Designing a minibinder against an Aeromonas immunity protein

A phenylalanine sits near the start of a helix on our target, offering its aromatic ring to a partner. The target is a Rap1a/Tai family immunity protein from Aeromonas, and the partner is a minibinder of 63 residues. Every structure and outcome here is a computer prediction, untested by experiment.

Here is the target: MNTVNNLLAGSMLFLGALFPFTASAAFYSGNDLIEVCESTKSDPVYFQKSSECRAYIAGVYDSFTGYEFCPPQDVTMGQVVKIAKKYISNNPELTHKQAMVLVLSSLIDAFPCKKNN

And here is the starting binder: SEKERQLRELQEKHQKELKEYAEEQGYDPDDDDDSDSENKGMILREMARMIRKYRQEVRELLQ

Folding the sequences together gives this model.
Amino acid sequence: MNTVNNLLAGSMLFLGALFPFTASAAFYSGNDLIEVCESTKSDPVYFQKSSECRAYIAGVYDSFTGYEFCPPQDVTMGQVVKIAKKYISNNPELTHKQAMVLVLSSLIDAFPCKKNN
Amino acid sequence: SEKERQLRELQEKHQKELKEYAEEQGYDPDDDDDSDSENKGMILREMARMIRKYRQEVRELLQ
């Protein structure tokens, strides 16, 4: 009887080691994005925060262009960043949502894909 | 406190590294008028990787 208990304890340790924490890494809220996007130059980490803001928005733009929104060819990354920052600023009631949803919503609103057919 | 000093020093290191990379690439995050869009996408992906590493280092310091 004690031998069975020892085998079960060993199995649980291995199962614990195989359990990834991928779910905890996925949540990045609109409040997190606002913190980096609305940083000021008085912040000691302003350069990192402003770069994180732009990189996040660019990443969503690059990942979903042509699928969720359809920008013209001459749209610049600076314009994309301004669109997303304006949307977040204008919609504070939504900032608890995932940052990706907010950025997507801003770009879908600005650059809807055609629906004629 | 000692943790606060260590955090400041770590973040100063991170800012210096990130600024040096940006200067090497001719990148300014405050420049919204834009220049070469193809090269800028690659630069932003590398900066995002560096920032993820920096955030992890800060988390480890504060544990």

That ring is the target's Phe47, and the binder surrounds it with Leu18, Lys19 and Ala22 from its first helix and Pro29 from the following loop. The loop passes the target's Arg54, and the binder's second helix lies along the target from Gln48 to Ala55. We compare each mutant with the best design so far, which we call the template.

We begin with S1Q/L44A, and computed binding goes down. Binder position 1 has no lasting contact either way. Leu44, on the second helix, rests against the target's Arg54 and Ala55, and alanine loses that packing, which is the likelier cause.

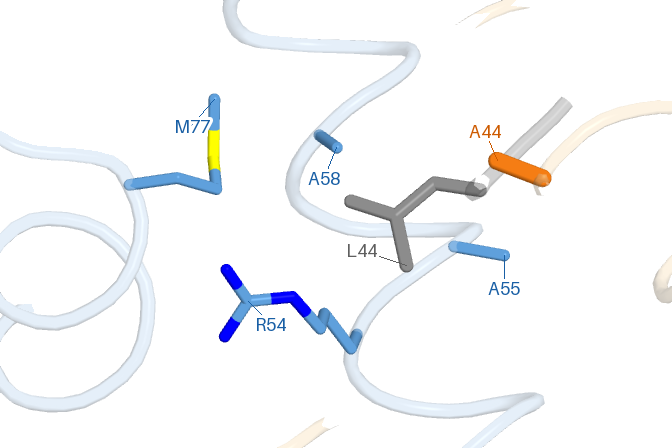
L44A beside target Arg54 and Ala55, with the old side chain gray, the new one orange and target residues blue. Each close-up shows one of several predicted models, with close polar atoms joined by dashes; the text follows the consensus of the predictions, so the two can differ.

Q15N/A48F brings a large predicted loss. The binder's Gln15 touches target Val45 and hydrogen bonds to Gln48, including its backbone. Asparagine, a carbon shorter, only grazes this patch. On the second helix, the new Phe48 meets target Ala55 and Tyr56, but the added contact does not rescue the pair.

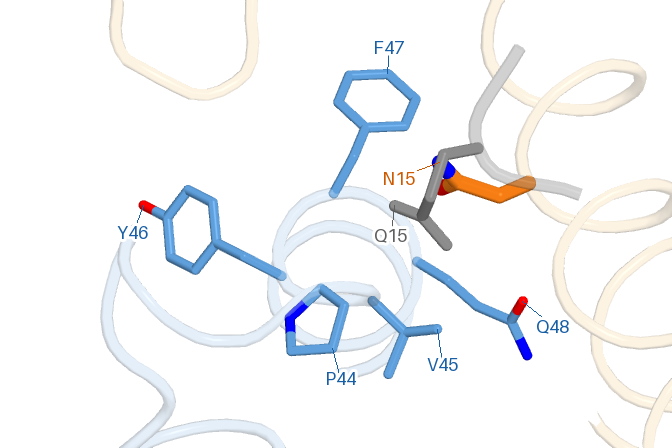
Q15N beside target Pro44 through Gln48.

Y27L/D32R/L44K is predicted to diminish binding greatly, and the binder can no longer be placed reliably. In the template, its Tyr27, Asp32 and Leu44 all engage target Arg54, by hydrogen bond, salt bridge and packing respectively. Removing those partners and bringing positive charges toward an arginine plausibly turns attraction into repulsion.

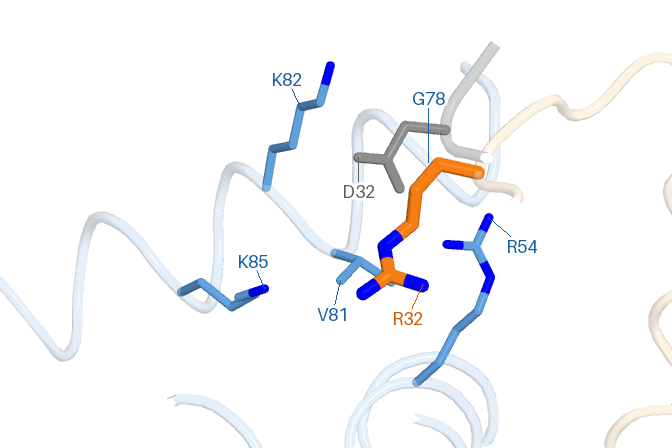
D32R, overlaid on the template's pose, near target Arg54, Gly78 and Lys82.

With K19Q/D32T, computed binding falls steeply, leaving no trustworthy arrangement. The binder's Lys19 lies against target Phe47 in the template, while its Asp32 pairs with target Arg54. Neutral threonine cannot supply that salt bridge, though either substitution may contribute.

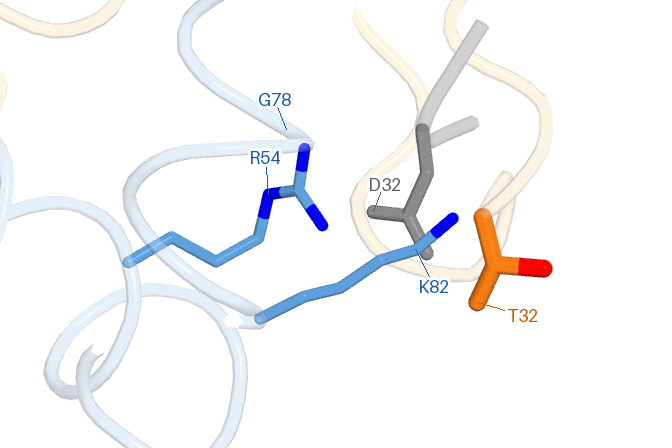
D32T near target Arg54, Gly78 and Lys82.

For L18W/D34M, the predicted effect is strongly negative, and the docking becomes uncertain. The binder's Leu18 fits against target Phe47 and Gln48, where tryptophan may be too bulky. Methionine also removes a charge from the loop beside target Thr76, so we cannot separate the causes.

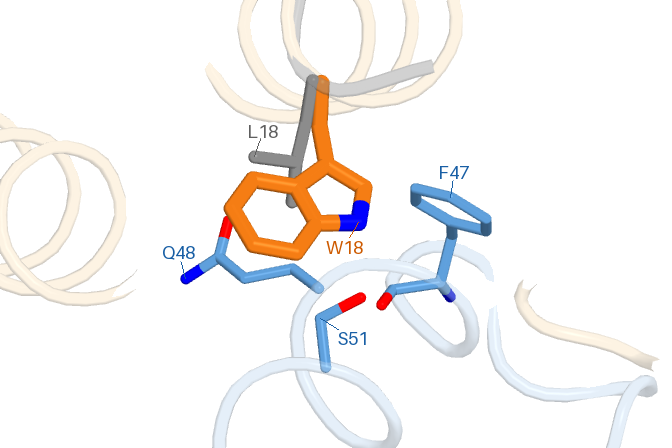
L18W, overlaid on the template's pose, beside target Phe47, Gln48 and Ser51.

Next is Q15N/K40D, and predicted binding is much reduced. The binder's Lys40 sits near the similarly charged target Arg54, so aspartate looks reasonable on paper. But position 15 is shortened again, perhaps costing its hydrogen bonds. Without a dependable structure, that remains a guess.

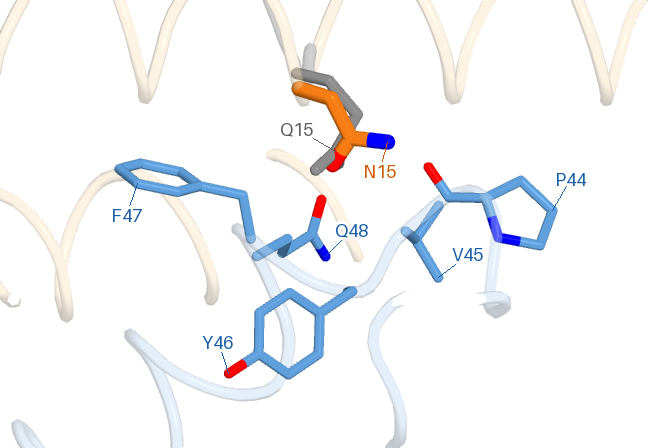
Q15N, overlaid on the template's pose, beside target Pro44 through Gln48.

With Q15E, computed binding goes up. The binder's Glu15 nestles against target Pro44, Val45 and Phe47 and hydrogen bonds to the backbone of Phe47 and Gln48. A target helix begins here, and the free backbone NH groups at the start of a helix suit a negative carboxylate, which probably explains the gain. Binder Asp30 gives up its hydrogen bond to target Tyr46, yet this mutant becomes the template.

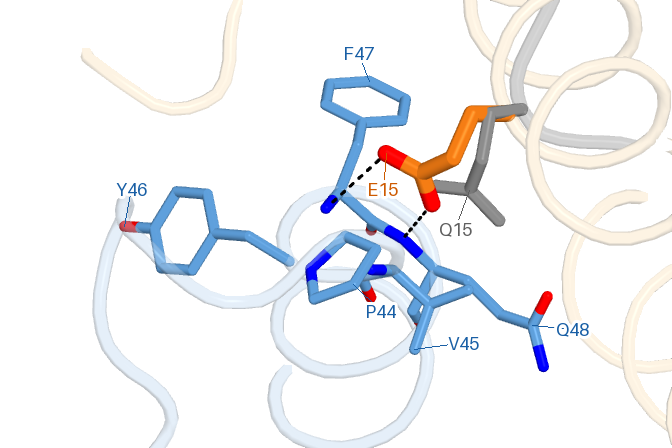
Q15E beside target Pro44 through Gln48.

Q11K/E15R/A22Y gives a large predicted loss, with no convincing placement. All these positions are on the binder's first helix, facing target Val45 or Phe47. Arginine cannot accept hydrogen bonds as Glu15 does, and tyrosine may crowd the ring that the small Ala22 accommodates.

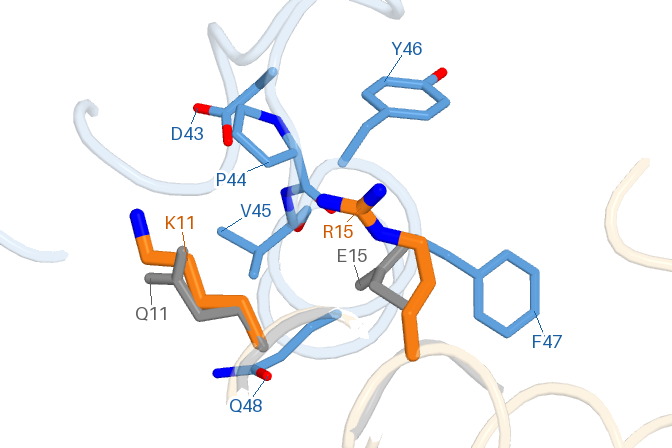
E15R and Q11K, overlaid on the template's pose, beside target Asp43 through Gln48.

E15R/A22E is predicted to diminish binding sharply, and the complex is again unresolved. A glutamate at binder position 22, beside target Phe47, apparently cannot stand in for the one lost at position 15, and its charge may itself be unwelcome against the ring.

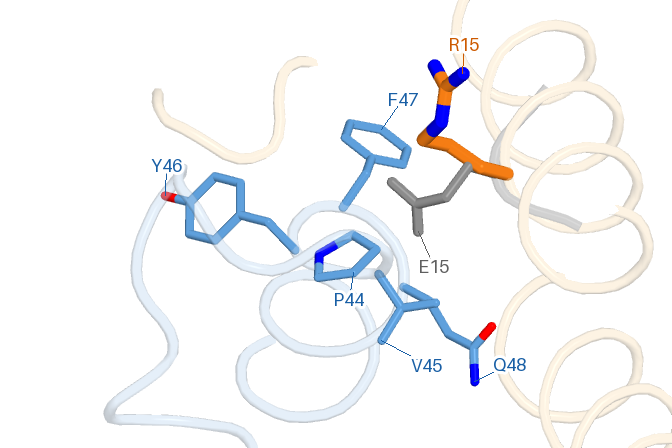
E15R, overlaid on the template's pose, beside target Pro44 through Gln48.

Now take D32L alone: predicted binding is reduced. The binder loop's salt bridge to target Arg54 gives way to a glancing touch from leucine. Since nothing else is substituted, we have direct support for aspartate here, most likely because of its charge.

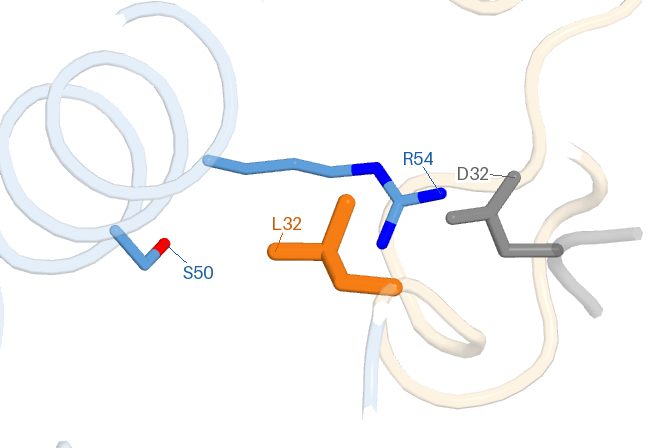
D32L near target Ser50 and Arg54, with the template overlaid on the mutant's pose.

Computed binding goes far down with E15K/D32G, and no reliable binding mode emerges. The binder loses both the carboxylate at the start of the target helix and the one facing target Arg54. Glycine may also loosen the loop.

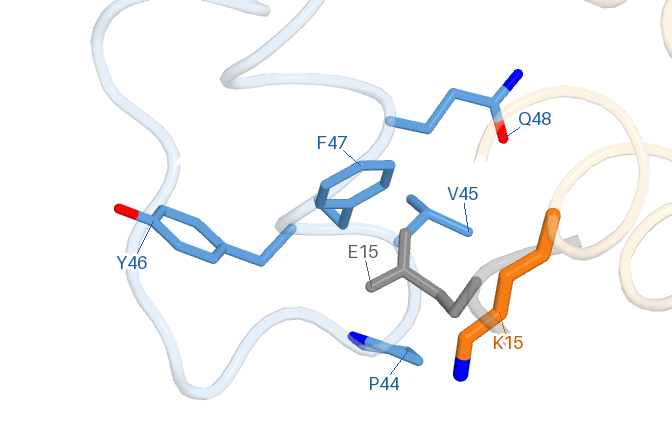
E15K beside target Pro44 through Gln48.

D34Q/G41R is predicted to boost binding. On the second helix, Gly41 hardly reaches target Asp62, whereas arginine forms a salt bridge with it, and the binder's Arg45 joins in. Loop position 34 goes from brushing target Thr76 and Met77 to having no stable contact, so the new charge pairing is the likelier source of the gain. Elsewhere, binder Glu15 adds a hydrogen bond to the backbone of target Tyr46 and leaves Pro44, while binder Tyr27 loses its hydrogen bond to target Arg54. Both substitutions enter the template.

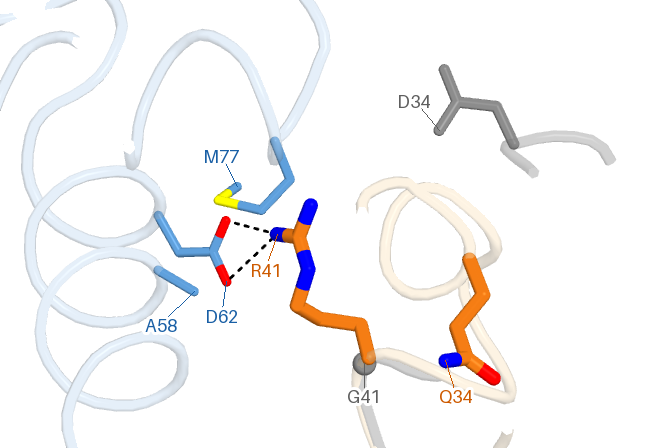
D34Q and G41R near target Ala58, Asp62 and Met77, with the template overlaid on the mutant's pose.

The predicted effect of P29F/I51Y/R55H is strongly negative, and the binder's position is left in doubt. In the template, Pro29 touches target Phe47, Ile51 fits among target Gln48, Ser51 and Glu52, and Arg55 pairs with that same Glu52. The aromatic rings may not fit, and mostly neutral histidine is a poor salt bridge partner.

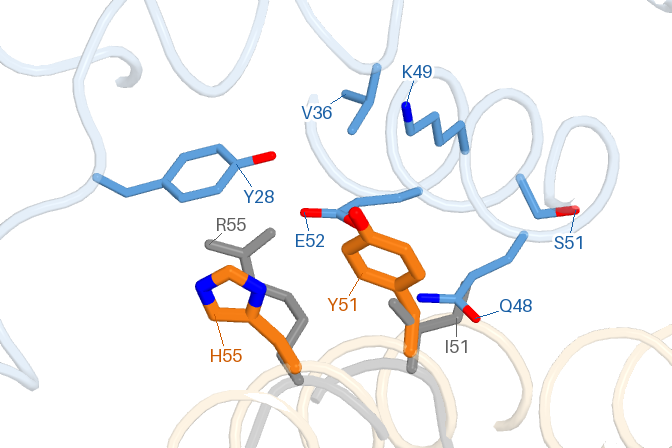
I51Y and R55H, overlaid on the template's pose, near target Gln48, Ser51 and Glu52.

H14L/E15S/A22R produces a heavy predicted loss, with no credible complex to inspect. The binder's His14 only skims target Gln48, so suspicion falls on the other substitutions. Serine lacks the reach and charge of Glu15, and arginine puts a long, charged chain beside target Phe47.

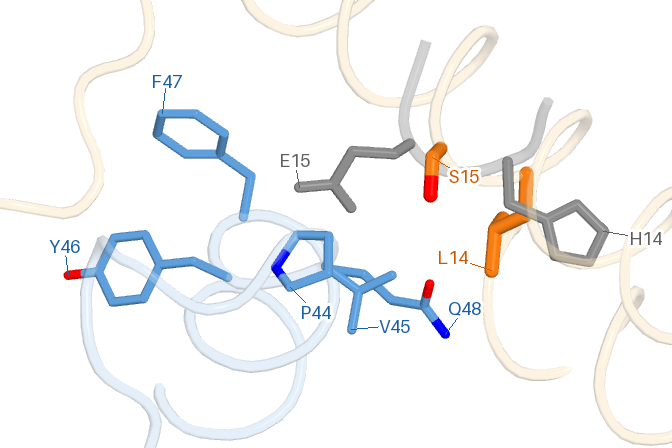
E15S and H14L beside target Pro44 through Gln48.

With E15Y/L18W/D32T, predicted binding is greatly reduced and the docking is unclear. This mutant replaces the binder's hydrogen bond acceptor at the start of the target helix, its leucine against target Phe47 and its salt bridge partner for target Arg54. Any of these could be responsible.

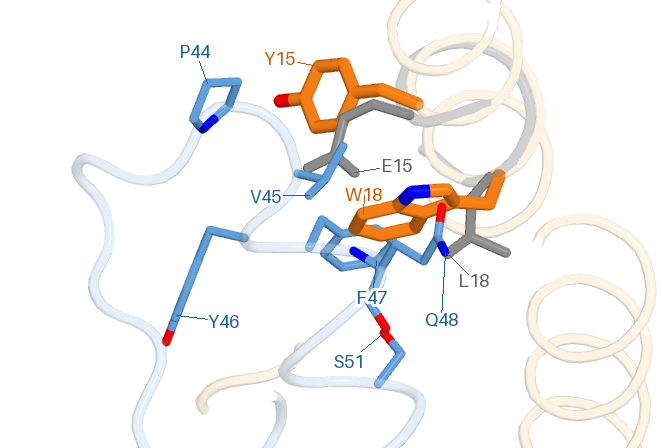
E15Y and L18W, overlaid on the template's pose, beside target Pro44 through Gln48 and Ser51.

Q11F sends computed binding far down. Glutamine and phenylalanine at this first-helix position both lean on target Val45, and we might expect a hydrophobic ring to suit a valine. The contacts do not explain this result.

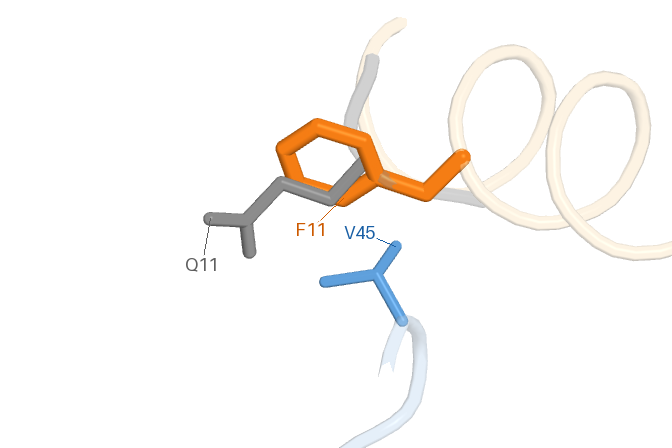
Q11F beside target Val45.

E15Q/L44A/I51A is a large predicted loss. The binder's Gln15 still touches the target but lacks glutamate's hydrogen bonds to the backbone. On the second helix, Ala44 scarcely reaches target Ala55, and Ala51 retains only target Glu52. New contacts, from binder Asp30 to target Tyr46 and from binder Arg55 to target Glu52, evidently do not compensate.

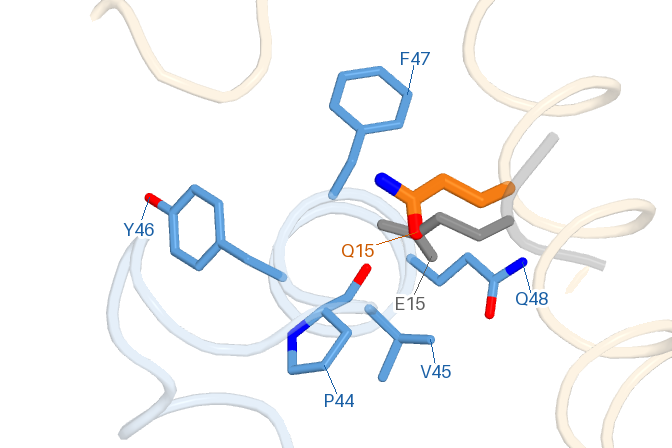
E15Q beside target Pro44 through Gln48.

With S35A/D36L/R55K, predicted binding is improved. In the binder's loop, Ser35 only brushes target Arg54 and Met77, whereas alanine settles against Asp74. Binder Asp36 touches target Thr76 and hydrogen bonds to the Met77 backbone; leucine instead lies against target Tyr61 and Met77, with a main-chain hydrogen bond to Val75. Binder Lys55 preserves the salt bridge to target Glu52.

The effects spread. Binder Asp30 gains a salt bridge to target Lys41, and binder Asp32 a backbone hydrogen bond to target Thr76. The binder's Glu15 trades its bond to target Tyr46 for contact with Pro44, and its Met47 leaves target Phe47. Covering hydrophobic surface with leucine is a plausible reason for the gain, but the substitutions arrive together, and all are kept.

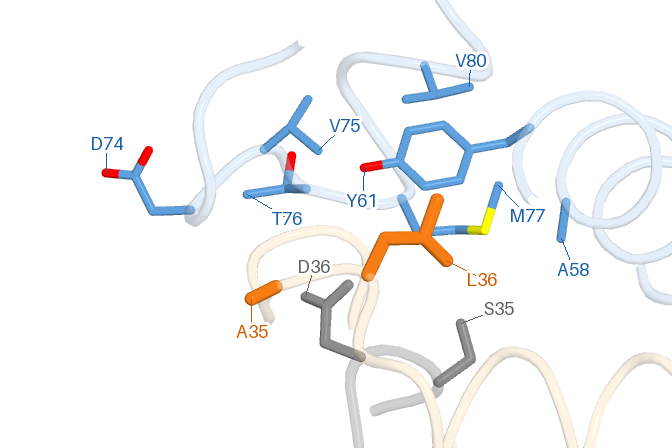
D36L and S35A near target Tyr61, Asp74, Val75 and Met77.

Our best design is therefore Q15E/D34Q/S35A/D36L/G41R/R55K, with a confidently modelled interface and a large predicted gain over the start.

Its sequence is: SEKERQLRELQEKHEKELKEYAEEQGYDPDDDDQALSENKRMILREMARMIRKYKQEVRELLQ

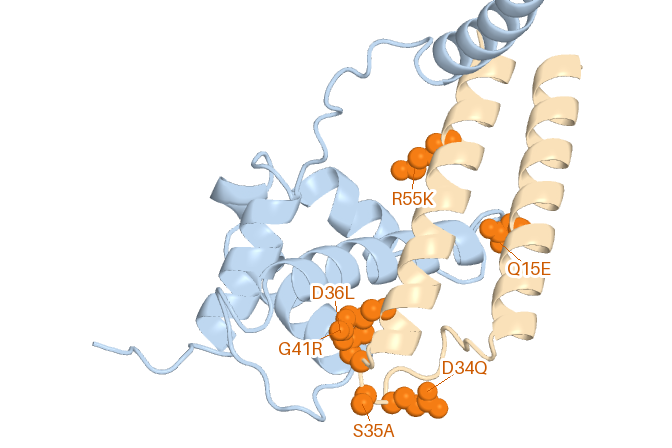
The whole final complex, with the target pale blue, the binder pale orange and side chains that differ from the start as orange spheres.

So what does this target want? The predictions favor glutamate at binder position 15, accepting hydrogen bonds from the backbone of target Phe47 and Gln48. Around it they favor keeping the binder's Gln11, Leu18, Lys19, Ala22 and Pro29. They also favor matched charges: aspartate at 32 for target Arg54, arginines at 41 and 45 for target Asp62, and a positive side chain at 55 for target Glu52. Aliphatic side chains supply further packing, with binder Leu44 and Ile51 along the target helix and binder Leu36 against target Tyr61 and Met77.

The clearest things to avoid, each a predicted loss by itself, are phenylalanine at binder position 11 and leucine in place of Asp32. With less certainty, because the substitutions come in combination, the predictions also disfavor short, positive or aromatic residues at 15, bulkier groups around target Phe47, added positive charge near target Arg54, and trimming the second helix's packing residues to alanine.